# Reading a minibinder's interface with 8-oxo-dGTP diphosphatase

How does a small protein hold on to an exposed strand and the loop beside it? This site on 8-oxo-dGTP diphosphatase from Actinomycetes mixes oily side chains, charged glutamates and polar backbone groups. A binder has to cover the oily parts while offering hydrogen bonds to any polar groups it takes away from water.

The target's sequence is: MAVPAEPFRVAAAVYGILQDRGRVLLIRRSATGYRDGQLSLPAGHLDGGEDAVTGLVRELREELGIEADPQRCRLALLMHSAPEHPGDREYFHLFFAVERWSGEPFIAEPGKCSELCWVEASALPSDLADYVAEGLAAIARGDSLSLRGW

The starting design, a minibinder of 67 residues, is: PELIWKSPDGGVRIFRPDDGTYVVPYKVPPDLGGQKAVVGLTYEEAKKLAEELVPENDRARAELAAQ

In silico complex, binder last:
């Protein structure tokens, strides 16, 4: 009688796409140990014991000091990423369109974020993290699923 | 981090993270659409920087309102 293997686990991160007048809000990572110096979307890992929208709202509050409306967060893309190296984690990156929030975004975690900028969605900067640029491009094409690195 | 002070319009702020330093996030003139942060400051350095940044922010905001 074989004991079933423990189910495979995938890391999950949530990403907020905030748009205003054709511009997307980006942040620059600093001193996080991962892709430091690159622009990215506001994002974070799910902590467990919370649904994905609850996690997204929490991360946006922590990083930007805003209160996103949980009923106006729409999943735009799931990106399933293979591990980049042996020992790295497989990821689900969940990209949400955040359609309504209160408050003005500001750098609320200045130890982890050195810059906040609104960029034209049609002209994304070259120092945007490559998988984030790929995700935004997939959303623009109308994709709901992206498979990266398989 | 603890918010220590902000300018009236929120364009310049001083925070104190738990490591005993001070941080100054600020909106970037002239269009005030972006923000940057200077980290690792003493309180006196943060105060001096904020005092330098507020007039620039005020001028940029006044110029945008006049357009």
């Amino acid at each position: 009688m074989a004991v079933p293997a423990e189910p495979f686990r995938v890391a999950a991160a949530v990403y907020g796409i905030l748009q205003d007048r054709g511009r997307v809000l980006l942040i620059r990572r600093s001193a996080t140990g991962y892709r430091d110096g690159q622009l990215s979307l506001p994002a974070g890992h799910l902590d467990g014991g919370e649904d994905a929208v609850t996690g997204l709202v929490r991360e946006l509050r922590e990083e930007l000091g805003i209160e996103a409306d949980p009923q106006r967060c729409r999943l735009a893309l799931l990106m399933h990423s293979a591990p980049e190296h042996p020992g790295d984690r497989e990821y689900f990156h969940l990209f949400f369109a955040v359609e309504r929030w209160s408050g003005e975004p500001f750098i609320a975690e200045p130890g982890k974020c050195s810059e906040l900028c609104w960029v034209e969605a049609s002209a994304l900067p070259s120092d945007l993290a490559d998988y984030v640029a790929e995700g935004l491009a997939a959303i623009a094409r109308g994709d709901s699923l992206s498979l990266r690195g398989w | 981090p603890e918010l220590i002070w902000k300018s009236p319009d929120g364009g310049v702020r001083i925070f104190r993270p738990d490591d005993g330093t001070y941080v100054v996030p600020y909106k970037v003139p002239p269009d005030l659409g972006g923000q940057k942060a200077v980290v690792g400051l003493t309180y006196e350095e943060a105060k001096k920087l904020a005092e330098e940044l507020v007039p620039e922010n005020d001028r940029a905001r006044a110029e945008l309102a006049a357009q």

Nothing here is measured at the bench: structures and outcomes are all computational predictions. Each trial makes one replacement in the template, meaning the best design so far, and is compared with it.

## R13V

True or false: the R13V variant would outperform the template? False, it is predicted to underperform. Arg13, on the binder's second strand, rests against the target's Phe106. Valine may be too short to reach that ring, but the variant cannot be placed reliably on the target, so its contacts are unknown.

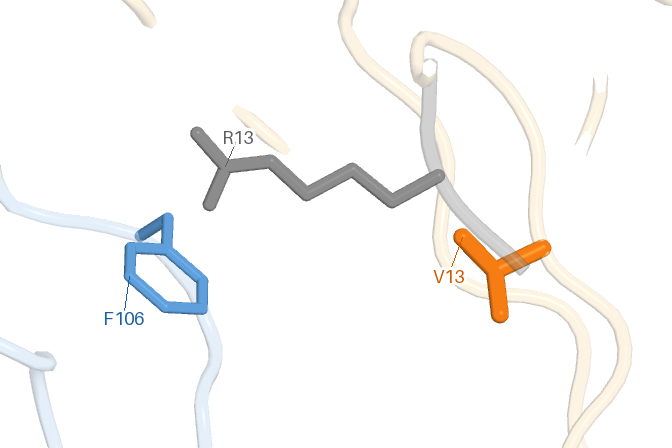
R13V near the target's Phe106, with the old side chain in gray, the new one in orange and target residues in blue. In every panel, a dashed line is a polar contact in that particular model; the text counts only contacts that most of the models share.

## Q35I

Does the Q35I variant retain less affinity than the template? Yes, it is predicted to retain less. Gln35, on the binder's fourth strand, hydrogen-bonds to the target's backbone at Pro105 and Ile107 and lies against Phe106, Ile107 and Leu116. Its own backbone pairs with that of Leu116. No dependable arrangement emerges for isoleucine, whose inability to form side-chain hydrogen bonds is a plausible cause of the loss.

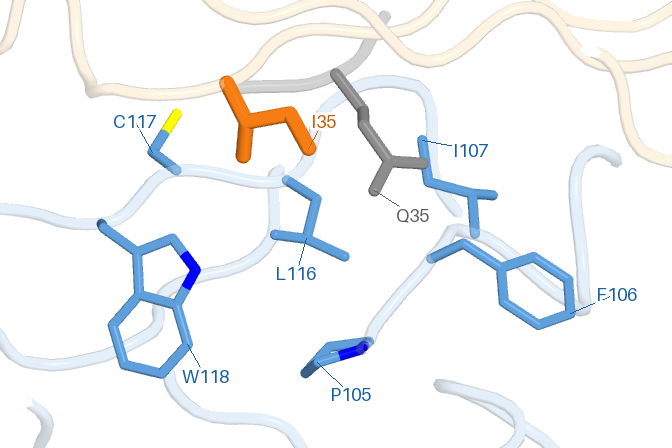
Q35I with the target's Pro105, Phe106, Ile107 and Leu116 to Trp118.

## Q35H

Is the Q35H variant a stronger or weaker binder than the template? Weaker, by prediction. Histidine can donate a hydrogen bond, but its compact ring may not meet the target's backbone where glutamine does. This stays a guess, since the modelled complex is again uncertain.

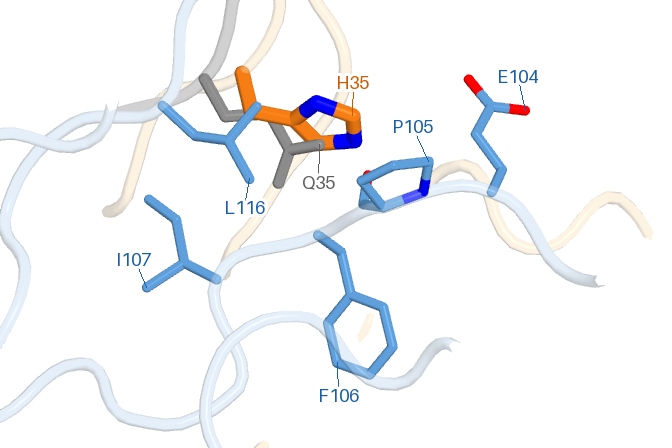
Q35H with the target's Glu104 to Ile107 and Leu116.

## G34N

Will the target be bound less tightly after G34N? No, it is expected to be bound more tightly. Gly34, in the binder loop leading into the fourth strand, only grazes the target's Leu116 and Cys117. Asparagine settles against Cys117 and hydrogen-bonds to the backbone of Trp118, probably extending the grip along the target's strand. G34N joins the template.

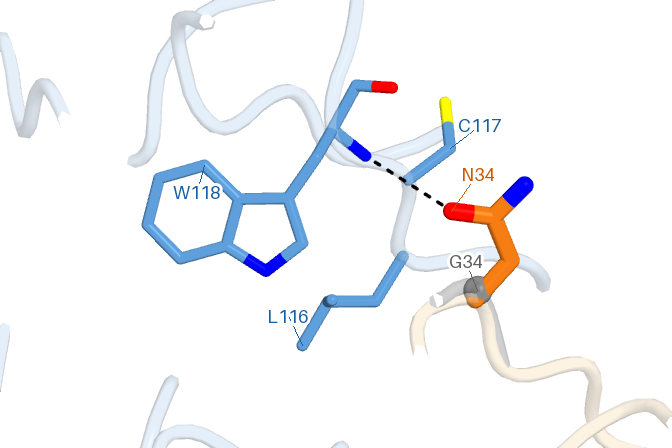
G34N beside the target's Leu116, Cys117 and Trp118.

## A37M

What does A37M do to binding strength? Predicted strength decreases. Ala37, on the binder's fourth strand, touches the target's Ser114 and shares a backbone hydrogen bond with it. Methionine keeps both and reaches the target's Pro110, which loses contact with the binder's Pro25 and meets its Pro1. The longer side chain may disturb a close fit.

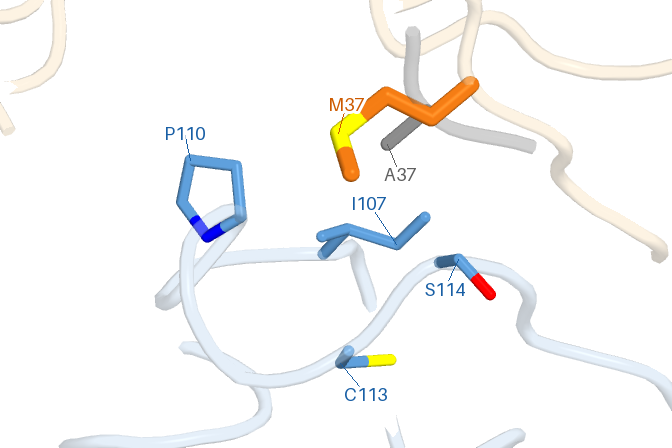
A37M among the target's Ile107, Pro110, Cys113 and Ser114.

## N34L

True or false: N34L would improve on the template? False, the computed binding is weaker. Leucine leans on the target's Glu115, giving up asparagine's contact with Cys117 and its hydrogen bond to Trp118. Elsewhere, the binder's Pro25 meets the target's Phe106, while its Ala37 stops resting on Ser114. Leucine is close to asparagine in size, but apparently sits less well here.

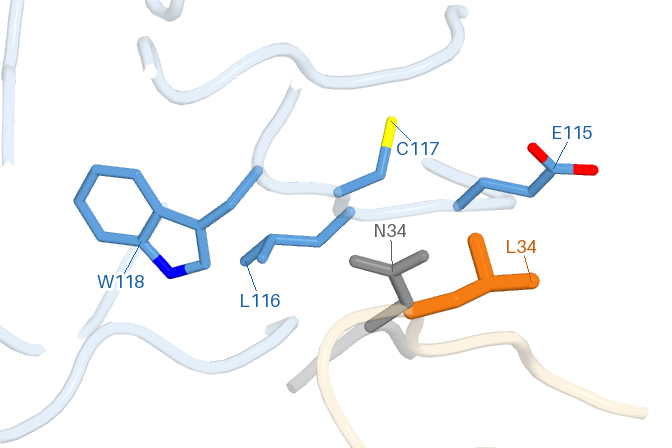
N34L alongside the target's strand from Glu115 to Trp118.

## P25V

Does the P25V variant retain less affinity than the template? No, it is predicted to hold more. On the binder's third strand, valine covers the target's Ile107 and Pro110 just as proline does, and the binder's Pro1 now reaches Pro110 too. These contacts explain little, though valine generally suits a strand better than proline and may fit this space well. P25V is carried forward with G34N.

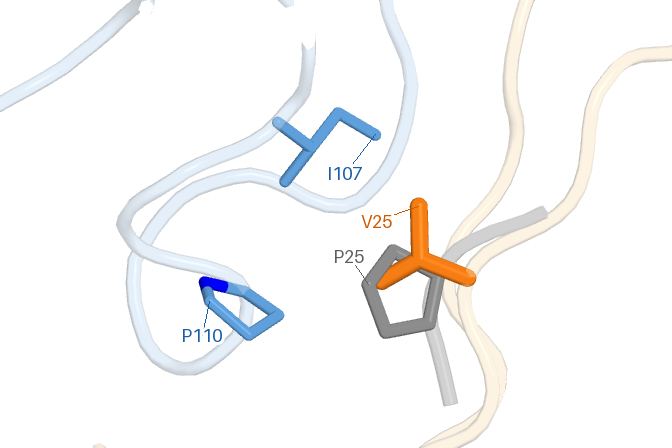
P25V facing the target's Ile107 and Pro110.

## Q35W

Is the Q35W variant stronger or weaker than the template? Neither, it is modelled as about on par. Tryptophan loses the hydrogen bond to the target's Ile107 but keeps the one to Pro105, the backbone pairing with Leu116 and all the packing partners. Its ring NH and broad surface may supply what isoleucine and histidine cannot. With no gain, the template keeps Gln35.

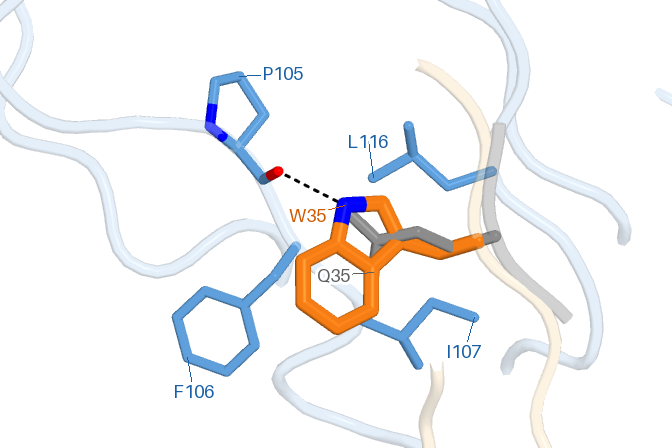
Q35W with the target's Pro105, Phe106, Ile107 and Leu116.

## N34T

Will the target be bound less tightly after N34T? No, about equally tightly in the prediction. Threonine gives up the hydrogen bond to the target's Trp118, but stays against Cys117 and adds Glu115. That bond therefore seems dispensable when a small polar residue keeps the Cys117 contact. Asn34 remains in the template.

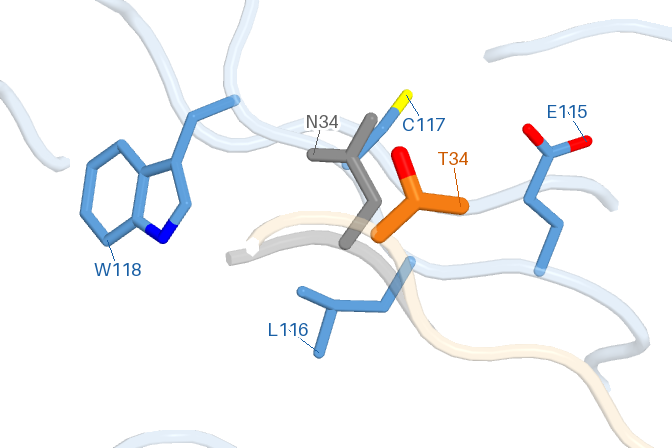
N34T next to the target's Glu115, Leu116, Cys117 and Trp118.

## G33V

How does G33V affect binding strength? Computed strength is essentially unaffected. Gly33, in the binder's loop, only brushes the target's Leu116 and Trp118. Valine makes firmer contact with Trp118, yet the added surface brings no clear benefit, and glycine stays.

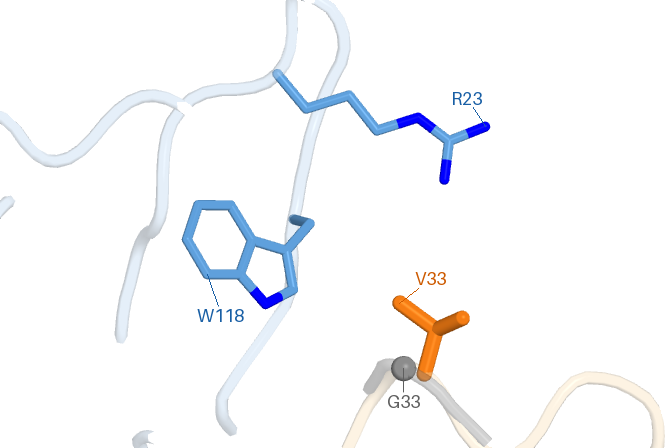
G33V near the target's Arg23 and Trp118.

## A37K

True or false: the A37K variant would outperform the template? False, it is predicted to underperform by a wide margin. Lysine preserves alanine's contacts with the target's Ser114, presses against Pro110 and Cys113, and hydrogen-bonds to their backbones. The contacts alone do not explain the drop. As with methionine, bulk may be the trouble, perhaps compounded by partly burying a charge.

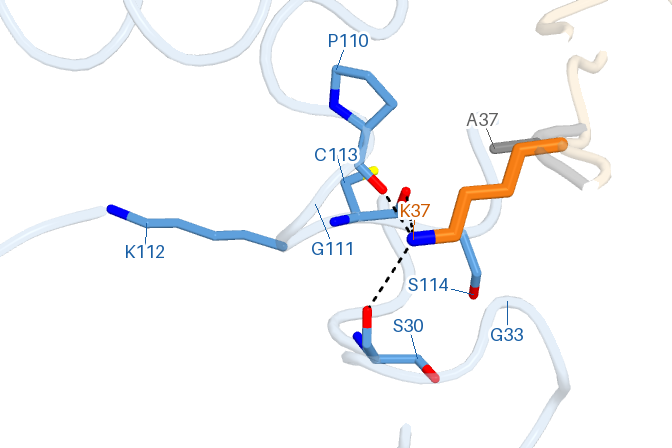
A37K with the target's Ser30, Gly33 and Pro110 to Ser114.

## G33I

Does the G33I variant retain less affinity than the template? No, its predicted affinity is about the same. Like valine, isoleucine lies against the target's Trp118, which glycine hardly reaches. Any gain may be offset by losing glycine's backbone freedom in the loop. The template is unchanged.

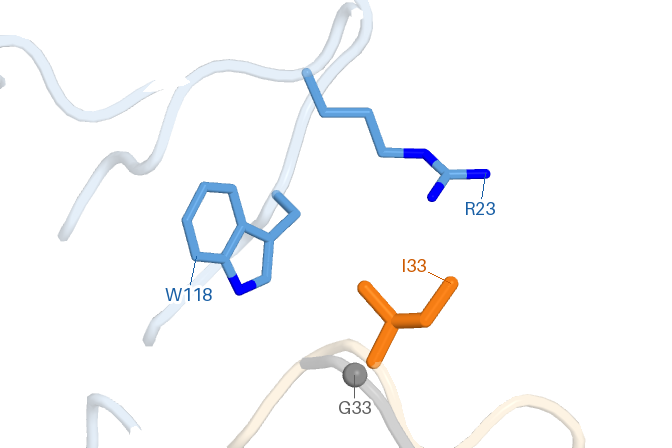
G33I near the target's Arg23 and Trp118.

## K36Q

Is the K36Q variant a stronger or weaker binder? Neither, it is expected to roughly match the template. Lys36, on the binder's fourth strand, lies along the target's Glu115, whereas glutamine only skims Ile107, Ser114 and Glu115. Lysine stays, but despite the opposite charges, its contact with the glutamate appears to contribute little.

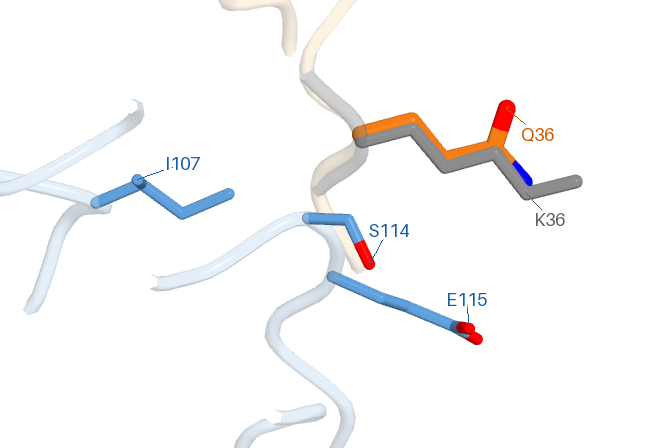
K36Q with the target's Ile107, Ser114 and Glu115.

## K27G

Will the target be bound less tightly after K27G? Yes, less tightly, according to the prediction. Lys27, on the binder's third strand, forms a salt bridge with the target's Glu104, and glycine makes no lasting contact. A new bridge between the binder's Asp31 and the target's Arg23 apparently fails to compensate. Glycine may also loosen the strand.

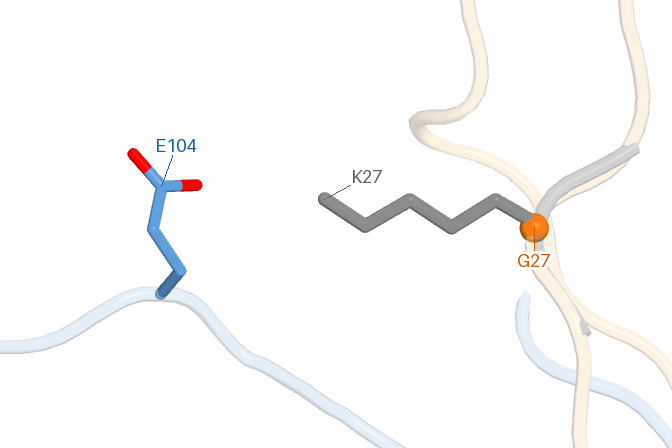
K27G opposite the target's Glu104.

## N34I

What is the impact of N34I on binding strength? Modelled strength decreases. Like leucine, isoleucine trades the target's Cys117 and Trp118 for Glu115, although the binder's Gly33 gains a backbone hydrogen bond with Trp118. Since threonine keeps Cys117 and holds level, that contact, or a small polar side chain, seems to be what matters.

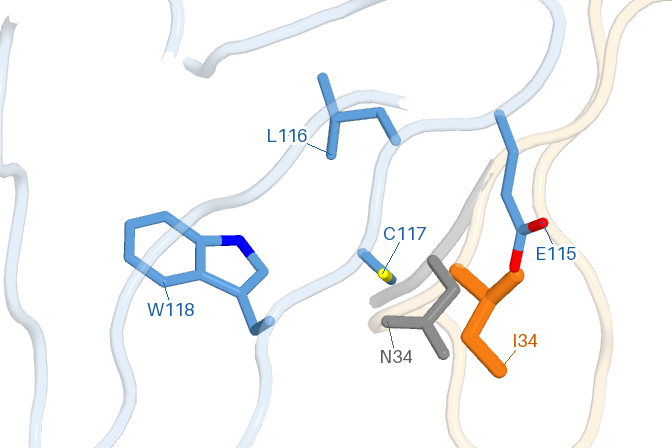
N34I alongside the target's Glu115 to Trp118.

## P1V

True or false: the P1V variant would outperform the template? False, the two are predicted to roughly tie. At the binder's N-terminus, proline and valine both touch the target's Pro110. One small nonpolar residue seems to serve as well as the other, and proline stays.

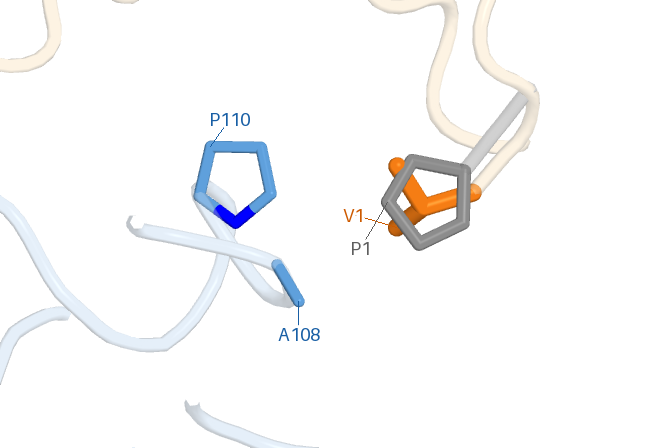
P1V near the target's Ala108 and Pro110.

## V23A

Does the V23A variant retain less affinity than the template? No, it is predicted to hold far more. On the binder's third strand, alanine keeps valine's contact with the target's Pro110. Around it, the binder's Phe15, Ala37 and Val39 gain contact with the target's Phe106, Ile107 and Pro110 respectively, while the binder's Pro1 lets go of Pro110. Trimming this side chain probably lets the target's loop settle closer to the whole sheet. V23A joins the template.

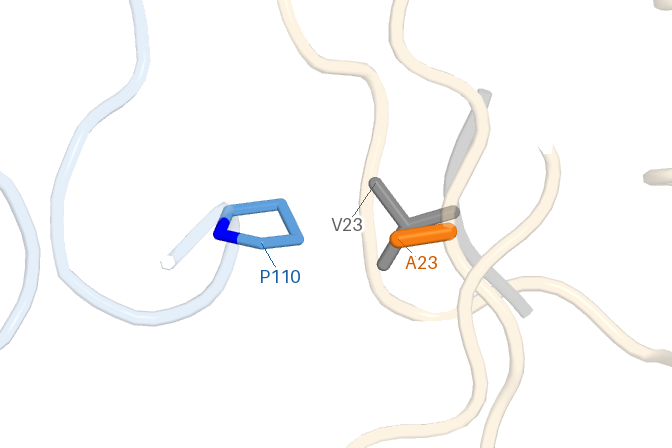
V23A facing the target's Pro110.

## V25A

Is the V25A variant stronger or weaker than this template? Neither, its computed binding is about on par. Alanine keeps the target's Ile107 but loses Pro110, and the binder's Phe15 parts from the target's Phe106. The contacts do not show why these losses cost so little. Val25 stays in the template.

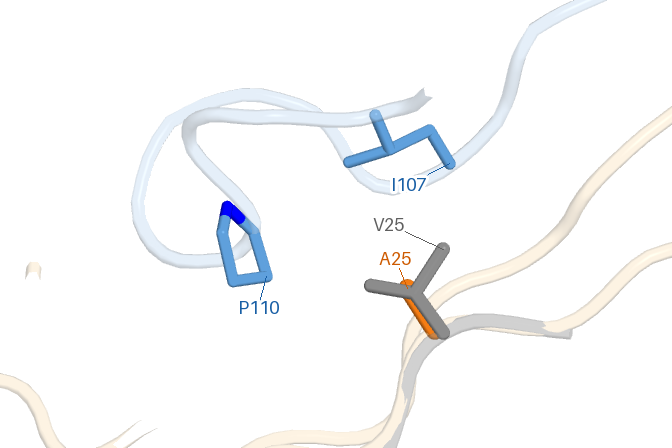
V25A with the target's Ile107 and Pro110.

## V25I

Will the target be bound less tightly after V25I? Yes, a looser hold is predicted. Isoleucine touches the target's Ile107 and Pro110 as valine does, but the binder's Ala37 loses Ile107 and its Pro1 returns to Pro110. This partly reverses the changes seen with V23A, suggesting that the extra carbon props the surfaces apart.

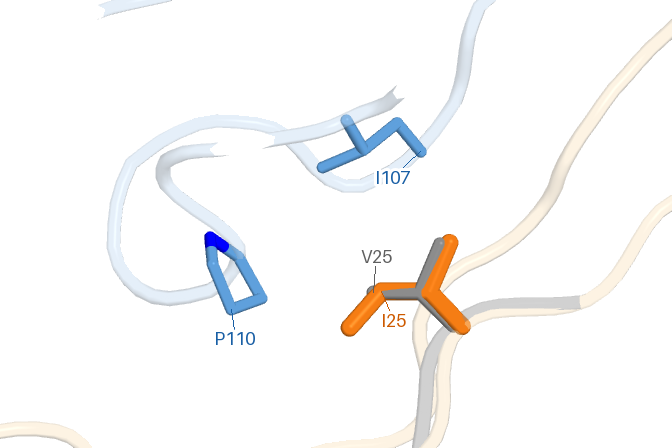
V25I with the target's Ile107 and Pro110.

## V23A+P25V+G34N

The best design overall carries V23A+P25V+G34N. It is predicted to bind far better than the starting design, and its interface is modelled with confidence.

Its sequence is: PELIWKSPDGGVRIFRPDDGTYAVVYKVPPDLGNQKAVVGLTYEEAKKLAEELVPENDRARAELAAQ

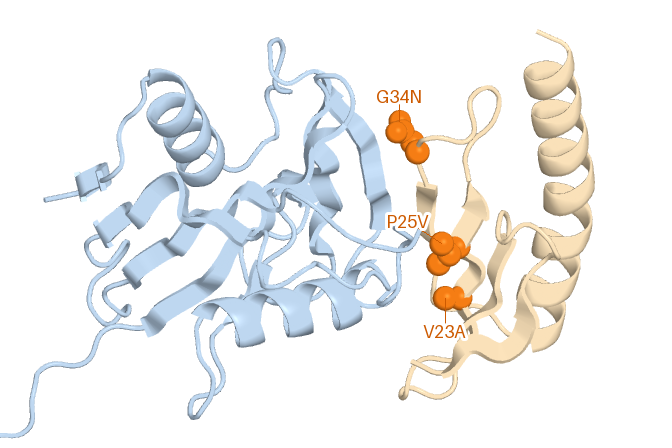
The whole final complex, with the target in pale blue, the binder in pale orange and the side chains changed by V23A+P25V+G34N as orange spheres.

## What this target wants from a binder

The predictions favor a low, nonpolar surface against the target's Ile107 and Pro110. That means alanine at binder positions 23 and 37 and valine or alanine at 25, with the binder's Phe15 and Val39 completing the seat for Pro110. Extra bulk is best avoided here, whether valine at 23, isoleucine at 25, or methionine and especially lysine at 37. Proline at 25 also trails valine.

Along the target's strand, the favored designs pair backbone to backbone, binder position 35 with Leu116 and 37 with Ser114. Position 35 does best with a side chain that both packs and hydrogen-bonds to the backbone of the target's Pro105, as glutamine and tryptophan do, while isoleucine and histidine fall short. Position 34 favors asparagine or threonine against the target's Cys117 over leucine or isoleucine.

Binder positions 1, 33 and 36 tolerate the replacements tried. At 13 and 27, the predictions favor keeping the long side chains: the binder's Arg13 against the target's Phe106, and its Lys27 in a salt bridge with the target's Glu104.